The MoaF-related domain-containing protein poses a mixed chemical problem at this site. A β-strand offers backbone hydrogen bonds, while the loops around it place aromatic and aliphatic side chains close to serines and aspartates. A binder has to cover the greasy surface while compensating the polar groups for the water it displaces. All the structures and binding effects described here are computed, and none has been measured.

Target sequence: MVKYKIVGHEYLFDFGENAKYQLKFKSETELEVKVVADSYFKSGIVNHFTIEMTEVRDGLYLLTWTEPDSGNTVSHVDDFTAKVAYTNITNVPDNQFWRLKGTIKQLKD

Starting minibinder sequence: SPDYYNVYPPTARAEVREKLAEGQAELAEMDEAGDDDPRRLAFARGLVRLSKVYLARIAEQDQ

Folding the sequences together gives this model.
Amino acid sequence: MVKYKIVGHEYLFDFGENAKYQLKFKSETELEVKVVADSYFKSGIVNHFTIEMTEVRDGLYLLTWTEPDSGNTVSHVDDFTAKVAYTNITNVPDNQFWRLKGTIKQLKD
Amino acid sequence: SPDYYNVYPPTARAEVREKLAEGQAELAEMDEAGDDDPRRLAFARGLVRLSKVYLARIAEQDQ
């Protein structure tokens, strides 16, 4: 029995003033990301990524994907019970690395 | 259909052009000053590279 259904729902991931993203889990492998706030873009970009999801324990997920346009590789640890997220973002071409901690809020629907 | 795609809003092109100009100006300033700080170089080079990729993607979207 799954205690927490994330597929079919949308969440605000808030990592701070310039790192806010709406994640819509369209399936276990399809993620839509809308940029709400970002240090590069002021305008909302909508990205569609193929992801892998692993439920580490009830409501705690390891999420991984790559972002072909930016060159980022992303790993999330998302705790939907505690409503806390951790993200590690590596930009492979430019050898950049970011670690952020934020919150998860389910949006309507 | 592709495994990924991005949708760039109408204002994205101007924003990316500003970031490209910012990165190019930073590299020119560093060159004139003889500044080779690796973190500053990586950031400025990243702005230029990313901006060029995004401009190409926006042009593809507009076709």

In the starting model, a short binder strand pairs with the target's backbone at Val46 and His48. The binder's first helix meets the target loop running from Ser39 to Ser43, and its second helix reaches across the target's Tyr40, Asp69 and Asp94. Each candidate carries one mutation and is compared with the parent sequence, meaning the best design so far.

The candidate with glutamate in place of Thr11 looks like a better binder than the parent sequence in the prediction. In this binder loop, threonine hydrogen-bonds to the target's Ser43, whereas glutamate only grazes it. Elsewhere, the binder's Glu15 and Lys19 settle against target Phe41 and its Ala42 meets target Gln96, although its Asn6, Tyr8 and Pro9 give up contacts. The benefit may therefore come from a shift in how the whole binder sits. Glu11 is carried forward.

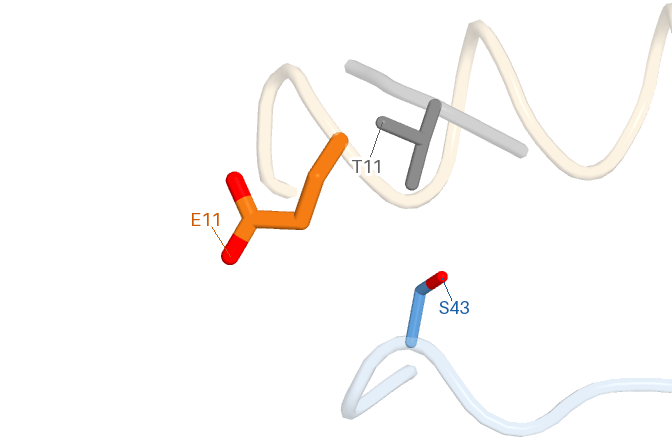
Glutamate (orange) in place of the binder's Thr11 (gray), with the target's Ser43 in blue. These views use one predicted model apiece and draw its polar contacts as dashes; the text follows the consensus of the predictions, so the two can differ.

The binder carrying alanine in place of Glu15 is predicted to fall far short of the parent sequence. From the first helix, glutamate lies against the target's Phe41, Lys42 and Ser43, hydrogen-bonding to the backbone of Lys42 and Ser43 and to the serine side chain. A methyl group cannot supply those bonds, which may be why the model finds no reliable placement for this candidate.

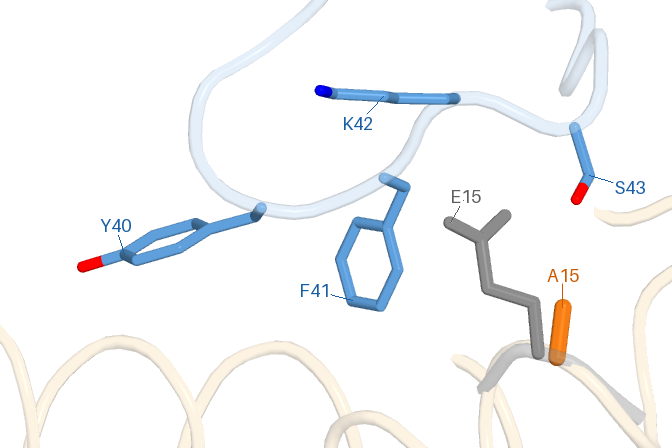
Alanine in place of Glu15, laid onto the parent's pose, with target Tyr40, Phe41, Lys42 and Ser43.

With lysine in place of Glu15, predicted binding moves sharply downward, and again no trustworthy complex emerges. Lysine is long and polar, but it donates hydrogen bonds where glutamate accepts them. Taken with the alanine result, this suggests that the target loop needs an acceptor such as a carboxylate.

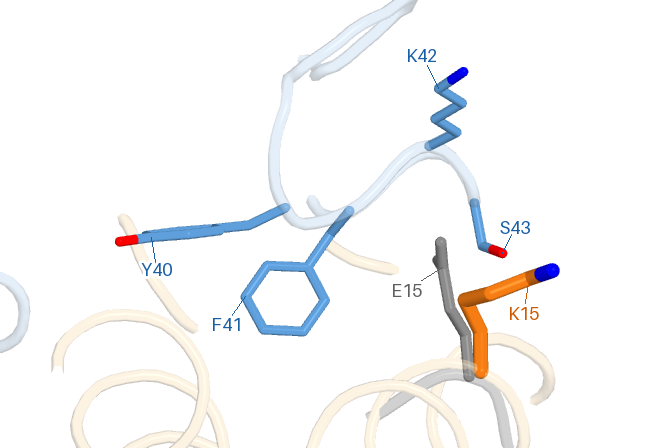
Lysine in place of Glu15, laid onto the parent's pose, with target Tyr40, Phe41, Lys42 and Ser43.

With leucine in place of Ala42, the complex is expected to form less readily. Either side chain, projecting from the binder's second helix, rests against the target's Gln96. The added bulk finds no new partner, but the contacts do not explain the decline.

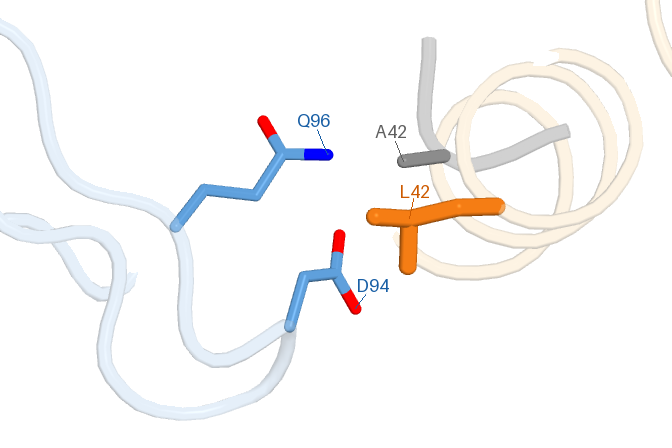
Leucine in place of Ala42, with target Asp94 and Gln96.

For tryptophan in place of Tyr54, the computed binding outlook is negative. Like tyrosine, it reaches from the second helix to the target's Phe41 and Ile45. However, binder Leu47 loses its backbone hydrogen bond to target Tyr40, and binder Leu50 loses its packing against that residue. The larger ring plausibly nudges the helix out of position.

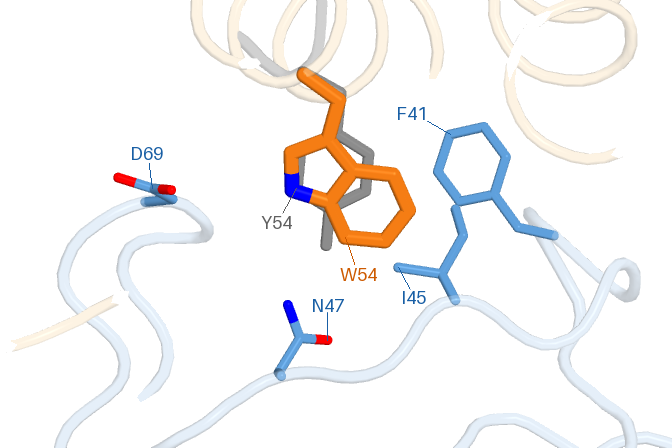
Tryptophan in place of Tyr54, with target Phe41, Ile45, Asn47 and Asp69.

If leucine is put in place of Arg57, the predicted verdict is severe impairment. This arginine on the second helix lies against the target's Asp69 and forms a salt bridge with it. Leucine is shorter and uncharged, and the model cannot dock the candidate with confidence, probably because the charge pairing is gone.

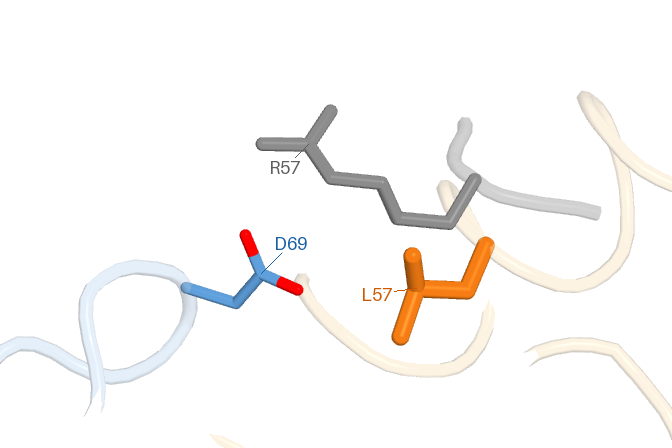
Leucine in place of Arg57, with target Asp69.

The candidate with tyrosine in place of Arg57 looks, by computation, like a far worse binder than the parent sequence. Tyrosine could in principle donate a hydrogen bond to the target's Asp69, yet no dependable binding mode appears. Size and a neutral donor seem to be poor substitutes for arginine's positive charge.

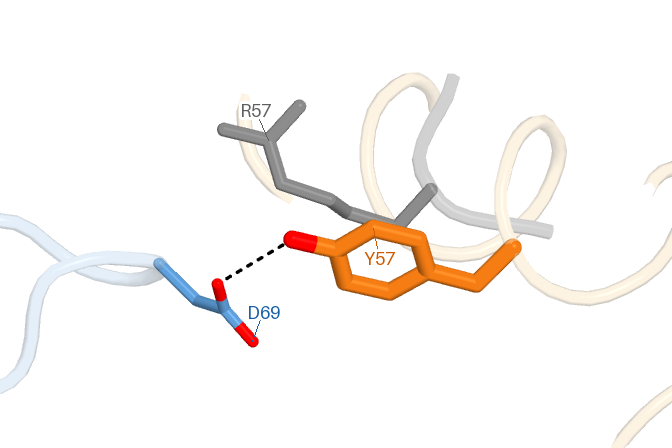
Tyrosine in place of Arg57, with target Asp69.

The binder with phenylalanine in place of Lys19 is predicted to underperform the parent sequence by a wide margin. Lysine extends from the first helix along the target's Tyr40 and Phe41. Another ring might seem a natural companion for them, but the candidate's position on the target becomes uncertain. Perhaps a rigid ring cannot fit where a slender, flexible chain does.

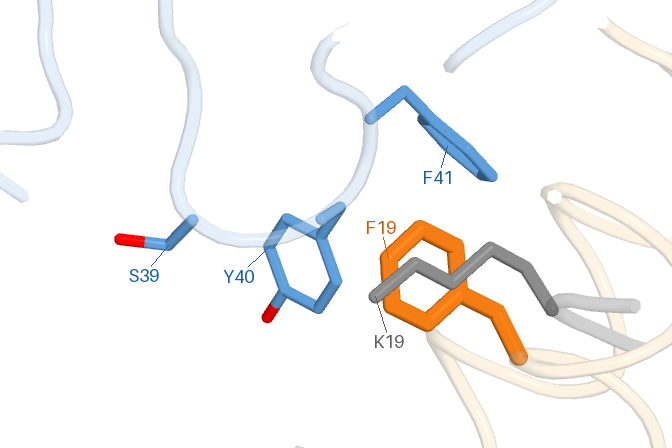
Phenylalanine in place of Lys19, with target Ser39, Tyr40 and Phe41.

Leucine in place of Lys19 sends modelled binding steeply downward. No convincing arrangement replaces the parent's packing against target Tyr40 and Phe41. Since aromatic and aliphatic replacements both fare badly, the position may depend on lysine's combination of an unbranched stem for packing and a charged tip that is comfortable in water.

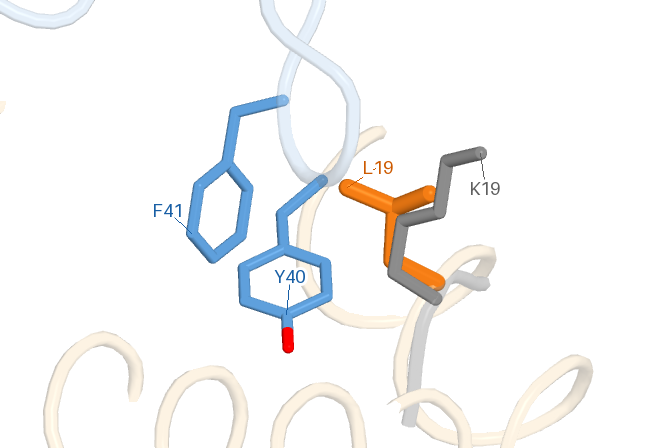
Leucine in place of Lys19, with target Tyr40 and Phe41.

With phenylalanine in place of Tyr54, the complex is predicted to form less readily. The ring still meets the target's Phe41 and Ile45, but binder Asn6 loses its hydrogen bond to target Asn47. Only a hydroxyl has been removed, so that group may help organize the neighboring polar contacts. Tryptophan lacks it too.

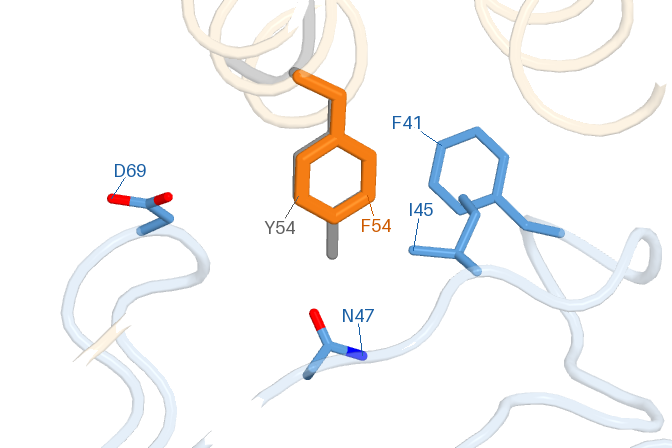
Phenylalanine in place of Tyr54, with target Phe41, Ile45, Asn47 and Asp69.

For leucine in place of Glu11, the predicted outlook is strongly negative. Glutamate only brushes the target's Ser43, so direct contact hardly explains why the model can no longer place the binder reliably. This binder loop may need a polar residue to keep its shape or stay solvated.

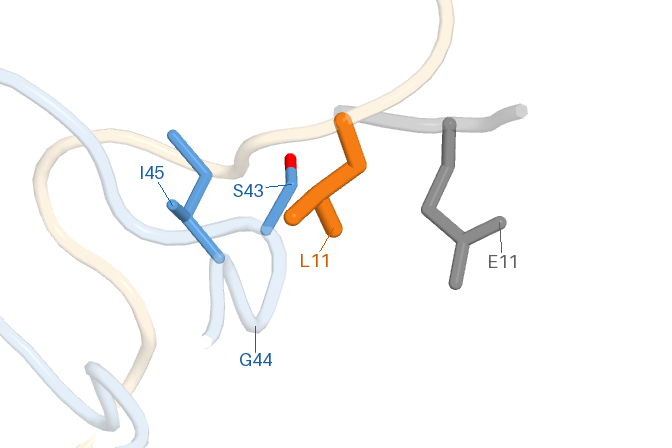
Leucine in place of Glu11, laid onto the parent's pose, with target Ser43, Gly44 and Ile45.

If tryptophan is put in place of Tyr5, binding is expected to suffer. This residue of the binder's strand keeps its backbone pairing and packing with target His48, but loses the side-chain hydrogen bond to it. Binder Asn6, Tyr8 and Pro9 gain contacts, while the packing against target Phe41 and Gln96 that arrived with Glu11 disappears. The gains around the strand apparently do not repay these losses.

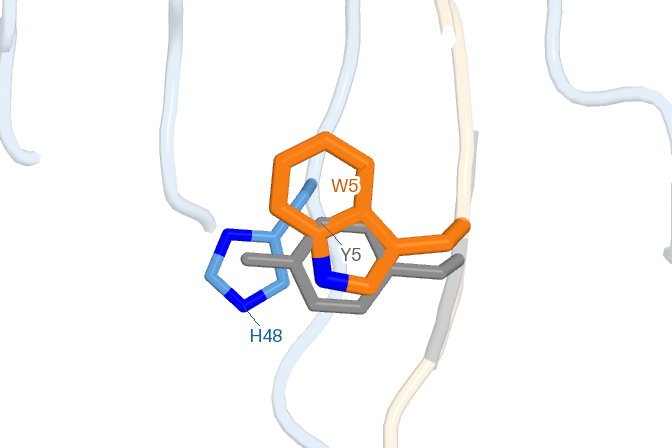
Tryptophan in place of Tyr5, with target His48.

The candidate with isoleucine in place of Ser51 is modelled as a much poorer binder than the parent sequence. Serine, on the second helix, makes only glancing contact with the target's Phe41, and isoleucine yields no well-defined complex. A bulky, β-branched side chain may crowd the interface or disturb the helix, though the contacts cannot settle this.

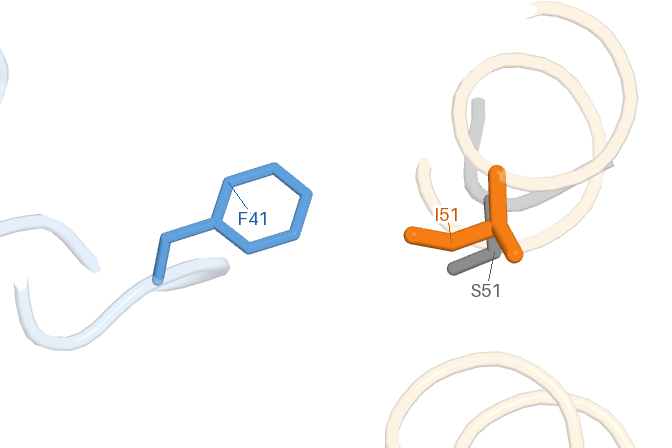
Isoleucine in place of Ser51, with target Phe41.

The binder carrying glutamine in place of Tyr4 is predicted to outperform the parent sequence. At this strand position, glutamine preserves tyrosine's packing against the target's Phe49, Pro68 and Asp69, and adds hydrogen bonds to both the backbone and the side chain of Asp69. Binder Asn6 also regains its packing against target Asn47. The amide seems to suit this partly polar patch because it satisfies the groups it covers. Gln4 joins Glu11 in the parent sequence.

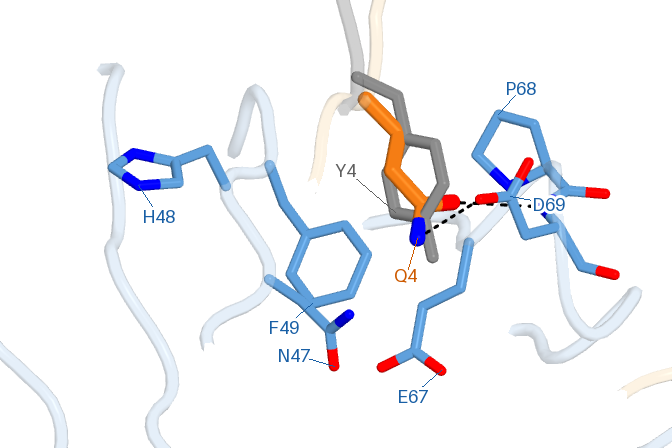
Glutamine in place of Tyr4, with target Asn47, His48, Phe49, Glu67, Pro68 and Asp69.

With leucine in place of Ala12, the direction of predicted binding is downward. Both residues touch the target's Ile45 from the first helix. The binder's Tyr8 and Arg57 gain contacts with target Asp69, as does its Arg49 with target Asp94. Against that, binder Gln4 loses its hydrogen bond to the Asp69 side chain, and binder Glu11 and Glu15 stop packing against target Ser43. Leucine may act as a wedge, shifting the binder at a net cost.

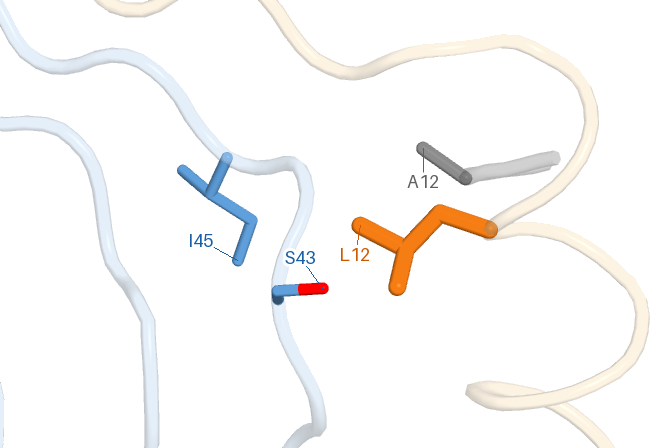
Leucine in place of Ala12, with target Ser43 and Ile45.

With aspartate in place of Glu11, the complex is expected to form more readily. In the current parent, glutamate rests against the target's Ser43, while the shorter aspartate has no persistent target contact. Near the binder's N-terminus, Pro2 gains a backbone hydrogen bond to target Thr50 and Asp3 meets target Pro68, although binder Asn6 loses its packing against target Asn47. The effect thus appears indirect. A preference for an acidic residue that supports the binder's loop would fit the results for threonine, glutamate, leucine and aspartate alike. Asp11 is kept.

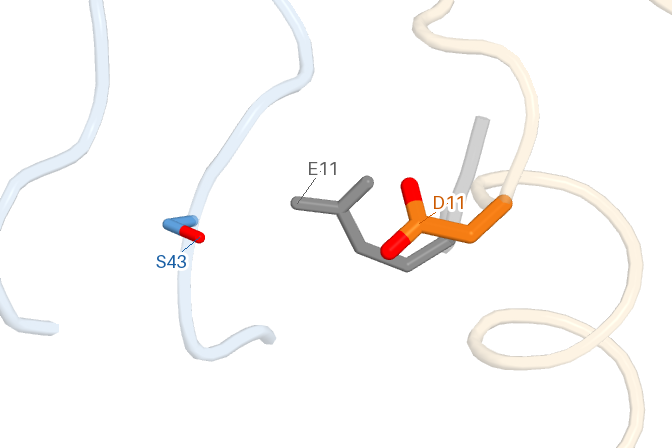
Aspartate in place of Glu11, with target Ser43.

The best design overall has glutamine in place of Tyr4 and aspartate in place of Thr11. It is predicted to bind far better than the starting design, and its interface is modelled with confidence.

Final sequence: SPDQYNVYPPDARAEVREKLAEGQAELAEMDEAGDDDPRRLAFARGLVRLSKVYLARIAEQDQ

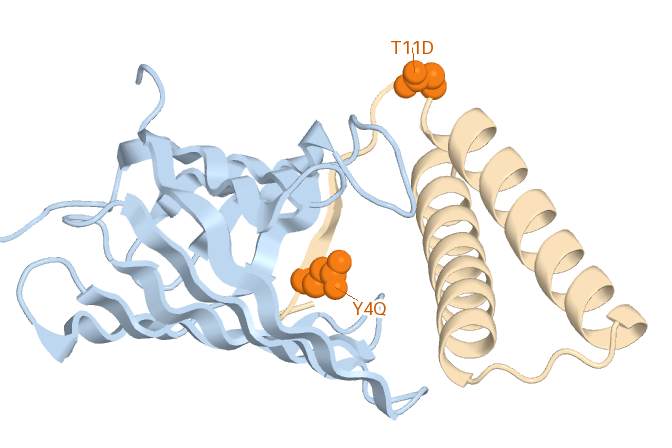
The whole final complex, with the target pale blue, the binder pale orange and the changed side chains, Gln4 and Asp11, as orange spheres.

For this target, the predictions favor a binder that pairs its backbone with the target's Val46, His48 and Thr50, and adds side chains that both pack and hydrogen-bond. Binder Tyr5 does this at target His48, and binder Gln4 at target Asp69. The target's aspartates are also met with positive charge: binder Arg57 pairs with Asp69, and binder Arg49, untested by mutation, pairs with Asp94.

Around the target's Tyr40, Phe41 and Ile45, the favored binder supplies nonpolar packing from Val16, Leu47 and Leu50, also untested, and from Tyr54, whose hydroxyl reaches target Asn47 in the final model. It offers the carboxylate of Glu15 to the target loop's backbone and lays the flexible Lys19 along the rings. Binder position 11 does best with a short acidic side chain, even without steady contact.

The predictions disfavor extra bulk at the binder's Ala12, Ala42 and Ser51, larger rings at its Tyr5 and Tyr54, and the loss of charge at its positions 11, 15, 19 and 57, or its reversal at 15. They favor a close fit with well-placed polar groups over added hydrophobic surface.